Scientist: How does a binder grip a site where greasy helical side chains lie beside charged groups and exposed loop backbone? The target is an HTH arsR-type domain-containing protein from Actinomycetes.

Its sequence: MKDRELFHPEAGDISLDAILGALSDPIRRDVLRRIADEGALYCGDLSYDVVKSTMSHHFRVLRESGLMHTEREGKHRRITRRDNVIEQRFPGLLAAVGLPAGKGQWPD

The starting nanobody: QWQLVESGGGLVQAGGSLRLSCTASGFIFSISVMGWYRQTAGNEREWVALISSSGIIVYADSVKGRFTISRDNAKNTVYLQMNSLKPEDTAVYYCTALAIPEGETPRALYWGQGTPVTVSS

This is the structural model for those sequences.
């Protein structure tokens, strides 16, 4: 069986508008902030005041925009940020929306 | 050589409004993401808003519903309409550009000198 049930765009296919669209929702921004603070999370570790299908939609939007990587670990899903790819493709984009890679410092 | 020039800052009472402007030159504006940042009295830097060349807009939660970003591509200008101002909005506001300067510089984040805004209680 092909293990490609979770779509992640290739670096060259990541679009700026798709990234900004994914970042337009405060839950999706908070997910990315939480991952930066903790380095990685499991989807089940996140609790928001929305139903599960809404959270699944948010995770899909983040994954398919190129901002987030999802890896299956048994019945759990581990989520990480794709900051190296985003910074290589769009230098400064994450800083511009308050989600900087690494230390979180802004350019002076 | 590029330039970002902010204007429209000043002193206003809480509940008031201000409109900031930023004119960009020396960038490929048609593919830029323009925005606003602010630095508060404690030297904390906060993202405020972004707008893409295609019109996709993102706001920080603290300003959503009160601030409106817009752009005029013919004038290479981005605007921030700030309504229902609070003392917490007191900051130096910086125009930002995620852009490519003319002359083959890679895309990067640039910002101007800033325009101060003071909101008195």
């Amino acid at each position: 069986m092909k293990d490609r049930e979770l779509f992640h765009p290739e670096a060259g296919d990541i679009s700026l508008d798709a990234i900004l669209g994914a970042l337009s929702d405060p839950i999706r921004r908070d997910v990315l902030r939480r991952i930066a603070d903790e380095g990685a999370l499991y989807c089940g570790d996140l609790s928001y005041d929305v139903v599960k299908s809404t959270m699944s939609h948010h995770f899909r939007v983040l994954r398919e925009s190129g901002l987030m990587h999802t890896e299956r670990e048994g019945k759990h899903r581990r989520i990480t940020r794709r900051d190296n790819v985003i910074e290589q493709r769009f230098p400064g984009l994450l800083a511009a929306v308050g989600l900087p890679a690494g230390k979180g410092q802004w350019p002076d | 050589q590029w330039q970002l020039v902010e204007s429209g800052g000043g002193l206003v009472q809480a509940g008031g409004s201000l409109r900031l402007s930023c004119t960009a030159s020396g960038f490929i504006f048609s593919i830029s993401v323009m925005g606003w940042y602010r630095q508060t009295a404690g030297n904390e830097r906060e993202w405020v808003a972004l707008i893409s060349s295609s019109g996709i807009i993102v706001y920080a939660d603290s300003v959503k519903g009160r601030f409106t970003i817009s752009r005029d591509n013919a004038k290479n200008t981005v605007y921030l309409q700030m309504n229902s101002l609070k003392p917490e909005d007191t900051a130096v506001y910086y125009c930002t550009a995620l852009a490519i300067p003319e002359g083959e510089t890679p895309r990067a984040l640039y910002w101007g000198q800033g325009t101060p805004v003071t909101v008195s209680s």

Colleague: Every structure and outcome here is computed, and none is measured. Numbering runs sequentially along each chain, with no antibody scheme. Each step modifies the baseline, the best binder so far, and is compared with it.

Scientist: Start with Ile56 to Pro in CDR2. The isoleucine rests against target Asp17 and Leu20. Does this variant retain less affinity?

Colleague: Yes, far less is predicted, and no reliable binding arrangement emerges. Proline probably removes useful nonpolar surface and constrains the loop.

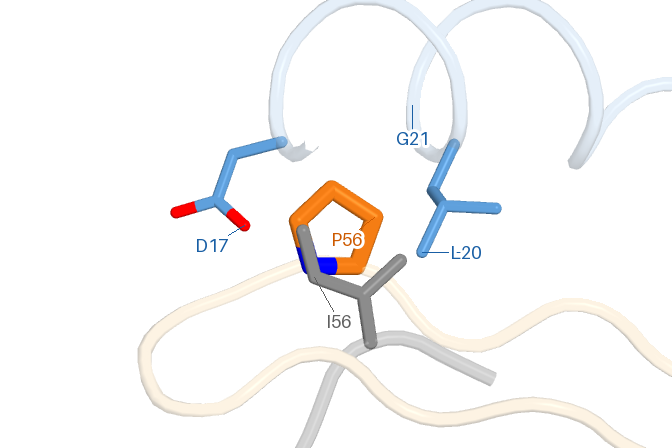
Ile56 to Pro beside target Asp17, Leu20 and Gly21, with the old side chain gray, the new one orange and target residues blue. Dashes in these pictures mark polar contacts in a single prediction; the text goes by what most predictions agree on, which may be fewer bonds.

Scientist: In CDR3, Leu98 touches target Gly92 and Leu93. What's Leu98 to Asn likely to do to binding?

Colleague: Likely diminish it greatly. The modelled placement is uncertain, but a small polar amide may suit that greasy patch poorly.

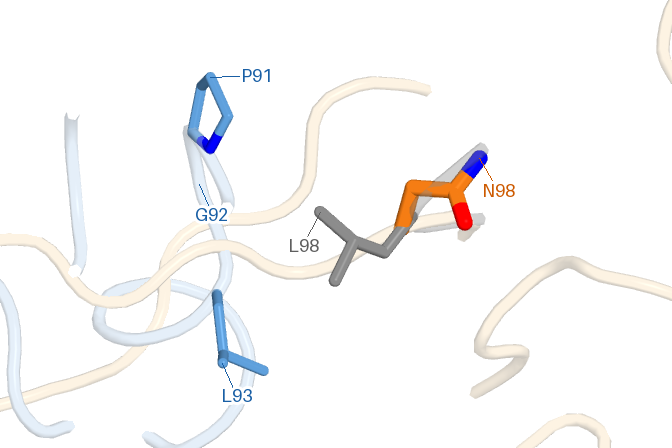
Leu98 to Asn, overlaid on the earlier pose, with target Pro91, Gly92 and Leu93.

Scientist: Ser54 in CDR2 hydrogen-bonds to target Asp17. Does Ser54 to Asn gain or lose affinity?

Colleague: It loses predicted affinity. There is no trustworthy structure, though the longer asparagine may miss the geometry of serine's bond.

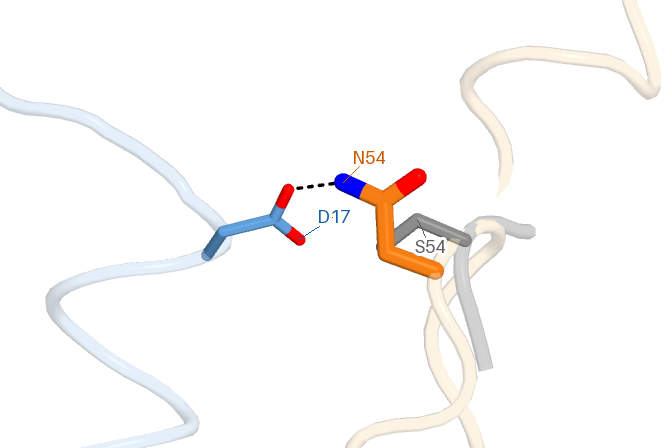
Ser54 to Asn beside target Asp17.

Scientist: Ile56 meets target Asp17 and Leu20, while our Leu98 meets target Gly92 and Leu93. Verdict on Ile56 to Ser with Leu98 to Met?

Colleague: Strongly detrimental in the prediction, with no dependable pose. Losing isoleucine's bulk could matter, but neither replacement can be blamed alone.

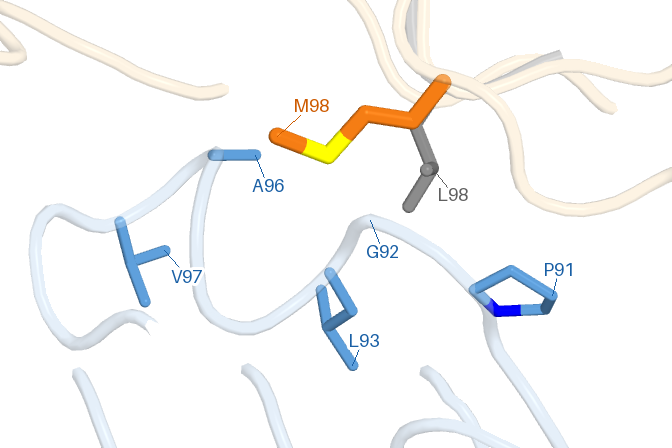
Leu98 to Met, overlaid on the earlier pose, near target Gly92, Leu93 and Ala96.

Scientist: So Leu98 still lies against target Gly92 and Leu93. Does Leu98 to Tyr reduce affinity?

Colleague: No, it raises predicted affinity and becomes the baseline. Tyrosine contacts target Leu16, Phe90, Pro91 and Leu93, and hydrogen-bonds to the backbone of Phe90 and Pro91. A ring tipped with a hydroxyl seems to satisfy both kinds of surface, outweighing the contacts that binder Tyr37 and Trp111 lose with target Trp106 and Pro107.

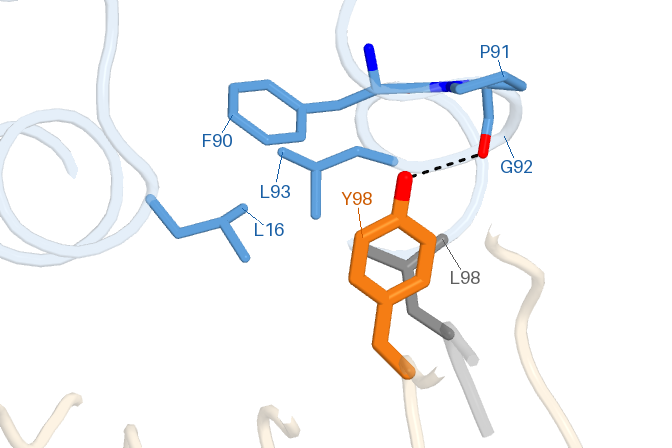
Leu98 to Tyr among target Leu16, Phe90, Pro91 and Leu93.

Scientist: Take Tyr98 to Phe, at that hydrogen-bonding position, with Ile56 to Thr, against target Asp17 and Leu20. Does the pair reduce binding?

Colleague: Yes, predicted binding falls sharply, and the placement becomes unreliable. Phenylalanine lacks the hydroxyl and threonine offers less nonpolar surface, so either or both could be responsible.

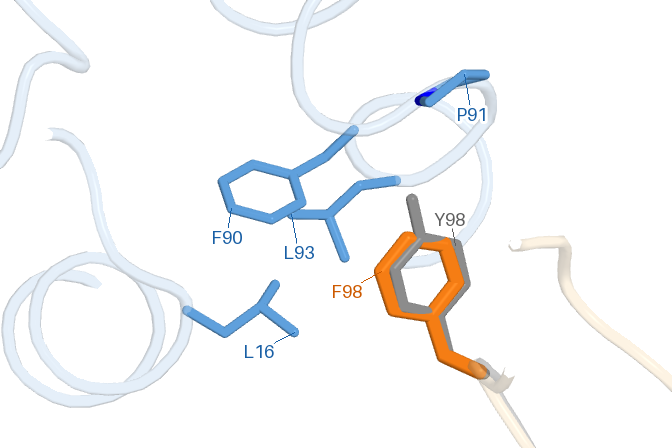
Tyr98 to Phe, overlaid on the earlier pose, with target Leu16, Phe90, Pro91 and Leu93.

Scientist: Ile31 in CDR1 only grazes target Leu16. Does the Ile31 to Thr variant retain less affinity?

Colleague: No, it is predicted to hold more, and Thr31 joins Tyr98 in the baseline. Threonine grazes the same leucine, so the contacts don't explain the gain.

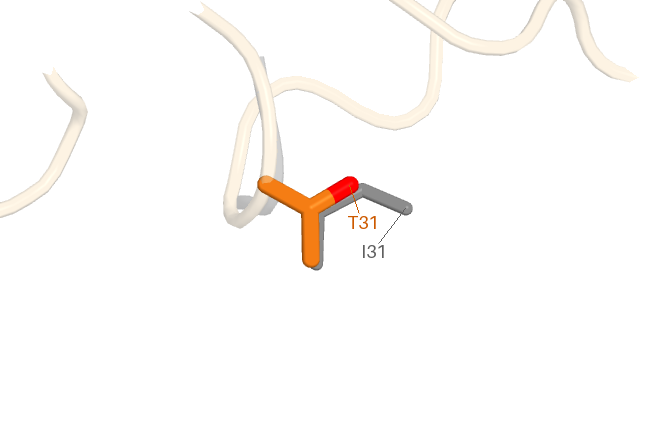
Ile31 to Thr, with no target residue near enough to draw.

Scientist: Ile57 in CDR2 brushes target Ser24, and Arg107 in CDR3 brushes target Leu16, Phe90 and Pro91. What's Ile57 to Met plus Arg107 to Gly likely to do?

Colleague: Likely diminish binding greatly, the prediction says. Met57 has no stable contact, and Gly107 just reaches target Pro91. Binder Tyr98 gains target Gly92, but our Val33, Trp47 and Val58 each lose an interaction. Glycine might loosen CDR3, although the replacements aren't separated.

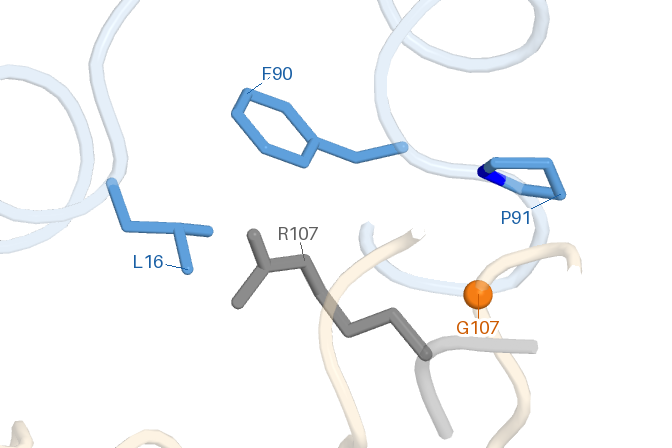
Arg107 to Gly near target Leu16, Phe90 and Pro91.

Scientist: Ser52 in CDR2 hydrogen-bonds to target Asp17. Explain whether Ser52 to Tyr gains or loses affinity.

Colleague: It loses a great deal of predicted affinity. No convincing complex emerges; the ring probably cannot fit where serine makes its short bond.

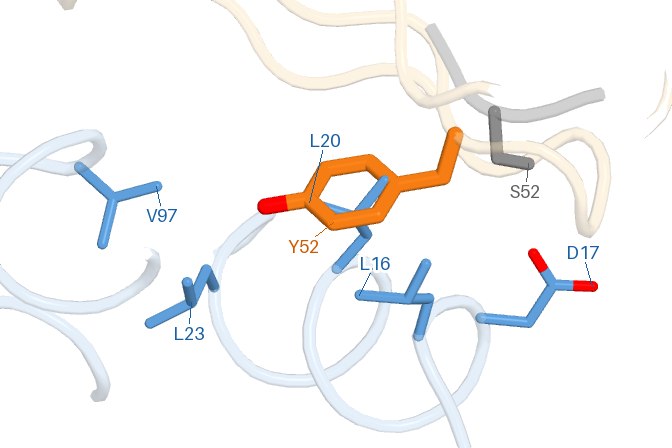
Ser52 to Tyr, overlaid on the earlier pose, near target Leu16, Asp17 and Leu20.

Scientist: Arg107 still only skims target Leu16, Phe90 and Pro91. Verdict on Arg107 to Phe?

Colleague: About neutral for predicted binding, so the baseline keeps arginine. The ring settles against target Leu16 and Phe90, but added contact evidently need not bring a net benefit.

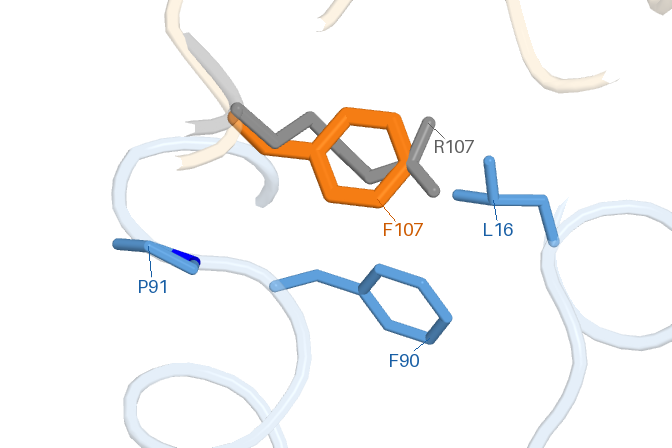
Arg107 to Phe near target Leu16, Phe90 and Pro91.

Scientist: Tyr59 in CDR2 makes glancing contact with target Arg29. Does Tyr59 to Gly reduce affinity?

Colleague: No, it leaves predicted affinity about as is, and the baseline stands. Glycine keeps that faint contact, suggesting the ring contributes little here.

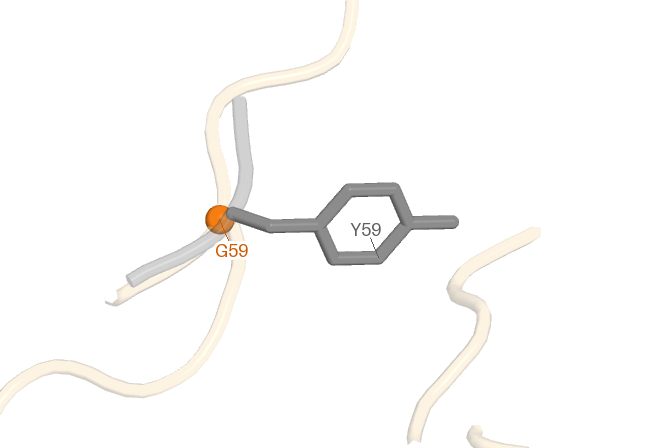
Tyr59 to Gly, with no target residue near enough to draw.

Scientist: Tyr98 lies against target Leu16, Phe90 and Leu93 and bonds to the loop backbone. Does reverting Tyr98 to Leu reduce binding?

Colleague: Yes, modelled binding drops steeply. Leucine keeps only target Leu93. Binder Tyr37, Trp47 and Leu50 pick up contacts, but these apparently cannot replace tyrosine's reach and hydrogen bonds.

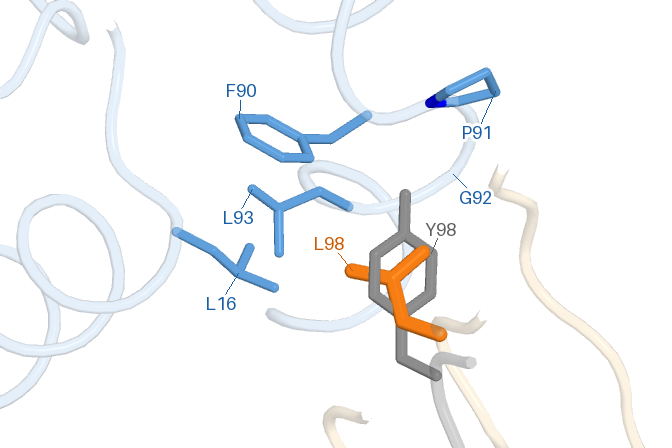
Tyr98 to Leu among target Leu16, Phe90, Pro91 and Leu93.

Scientist: Val58 in CDR2 sits on target Leu20, Leu23 and Ser24, while our Arg107 skims target Leu16, Phe90 and Pro91. With Val58 to Ile and Arg107 to Trp, does the binder retain less affinity?

Colleague: No, it is predicted to hold more, and both enter the baseline. Ile58 keeps valine's partners, while Trp107 presses against the residues arginine only skimmed. Fuller coverage of both nonpolar patches may explain it, but neither replacement earns the credit alone.

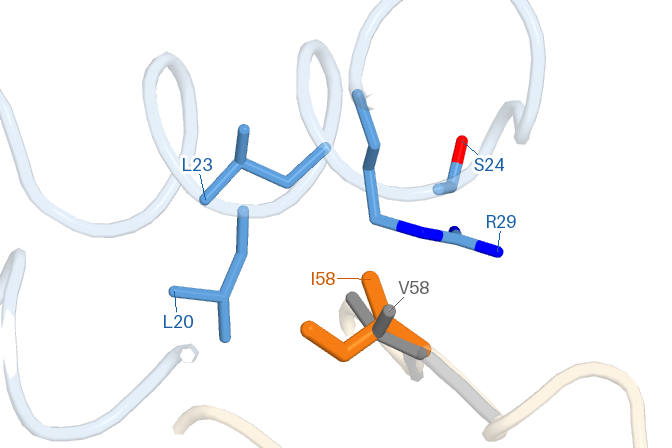
Val58 to Ile beside target Leu20, Leu23, Ser24 and Arg29.

Scientist: Tyr98 retains its backbone bonds and its contacts with target Leu16, Phe90 and Leu93. What's Tyr98 to Val likely to do?

Colleague: Likely diminish binding severely. In the model, valine scarcely reaches target Leu93 and Ala96, though binder Leu109 gains contact with the latter. Valine seems too short, and it has no hydroxyl to offer.

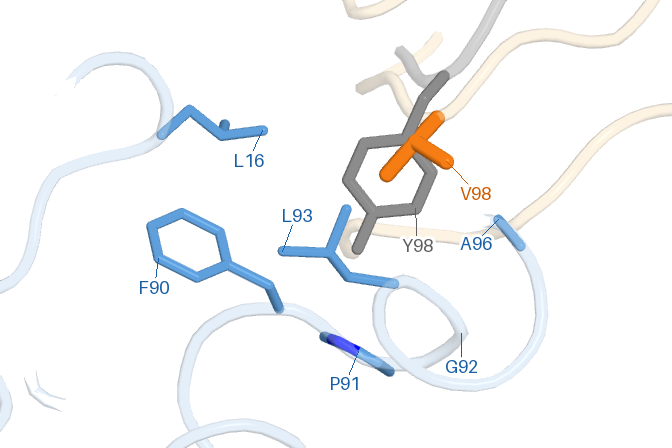
Tyr98 to Val near target Phe90, Pro91, Leu93 and Ala96.

Scientist: Val33 in CDR1 nestles against target Leu16 and Leu20. Does Val33 to Tyr gain or lose affinity?

Colleague: It loses heavily in the prediction, despite keeping both leucines and adding a hydrogen bond to target Asp17. The binder's framework residues Tyr37 and Trp47 switch backbone partners, and Trp47 leaves target Arg29. The larger ring may push the interface out of register.

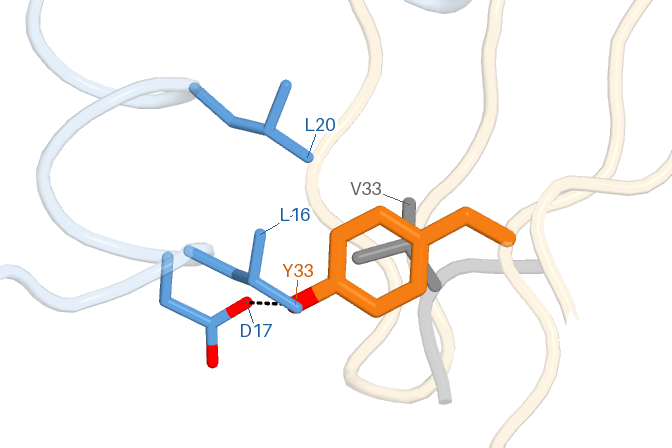
Val33 to Tyr beside target Leu16, Asp17 and Leu20.

Scientist: Ile58 covers target Leu20, Leu23 and Ser24. Verdict on Ile58 to His?

Colleague: Highly detrimental to computed binding. Both His58 and binder Val33 lose target Leu20, and the framework contacts shift. A flat, polar ring probably fits these leucines worse than a branched hydrocarbon does.

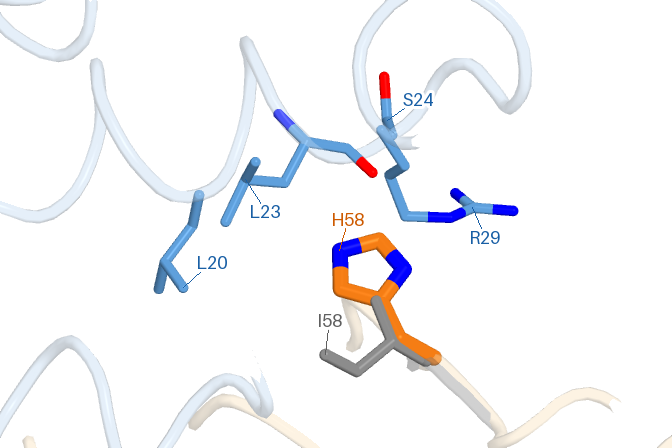
Ile58 to His, with the old binder overlaid on the new pose, near target Leu20, Leu23 and Ser24.

Scientist: Ser52 bonds to target Asp17, and our Tyr98 to the backbone of target Phe90 and Pro91. Does Ser52 to Val with Tyr98 to Phe reduce affinity?

Colleague: Yes, it greatly reduces predicted affinity. Val52 now touches target Leu20, and Phe98 moves against target Gly92, Leu93 and Ala96. Both positions lose their hydrogen bonds, a plausible cause, though their shares are unknown.

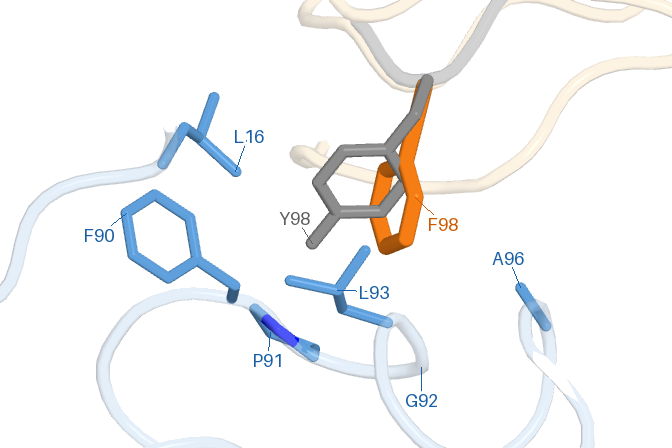
Tyr98 to Phe near target Phe90, Pro91, Gly92, Leu93 and Ala96.

Scientist: Which design comes out best overall?

Colleague: The one carrying Ile31 to Thr, Val58 to Ile, Leu98 to Tyr and Arg107 to Trp. It is predicted to bind far better than the start, with a confidently modelled interface.

Its sequence: QWQLVESGGGLVQAGGSLRLSCTASGFIFSTSVMGWYRQTAGNEREWVALISSSGIIIYADSVKGRFTISRDNAKNTVYLQMNSLKPEDTAVYYCTAYAIPEGETPWALYWGQGTPVTVSS

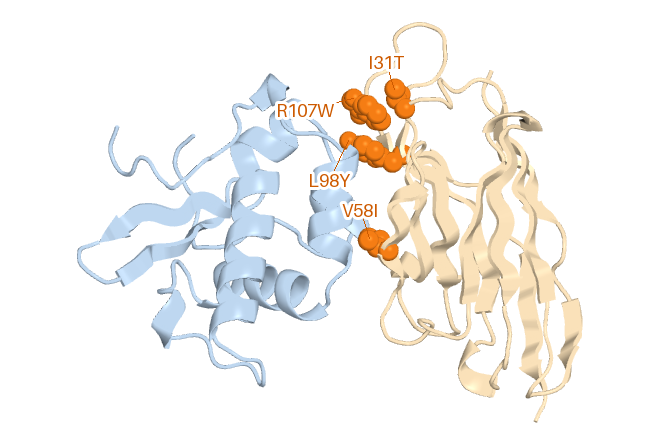
The whole final complex, target pale blue and binder pale orange, with side chains that differ from the start as orange spheres.

Scientist: What does this target want from a binder?

Colleague: The predictions favor fitted nonpolar surfaces with well-placed hydroxyls. The clearest case is binder Tyr98, which covers target Leu16, Phe90 and Leu93 while bonding to the loop backbone. Around target Leu20, they favor branched hydrocarbons: binder Val33, Ile56 and Ile58. Target Asp17 is best met by the small hydroxyl side chains of binder Ser52 and Ser54.

In the binder's framework, Tyr37 and Trp47 bond to target backbone and Asp61 forms a salt bridge with target Arg29, though none of them is varied. Binder Trp107 is supported only alongside Ile58, and Thr31 helps for unclear reasons.

The predictions argue against shortening the side chain at binder position 98, putting large rings at 33 or 52, and using asparagine at 54, proline at 56 or histidine at 58. They also suggest that a new contact is worth little if it displaces those already in place.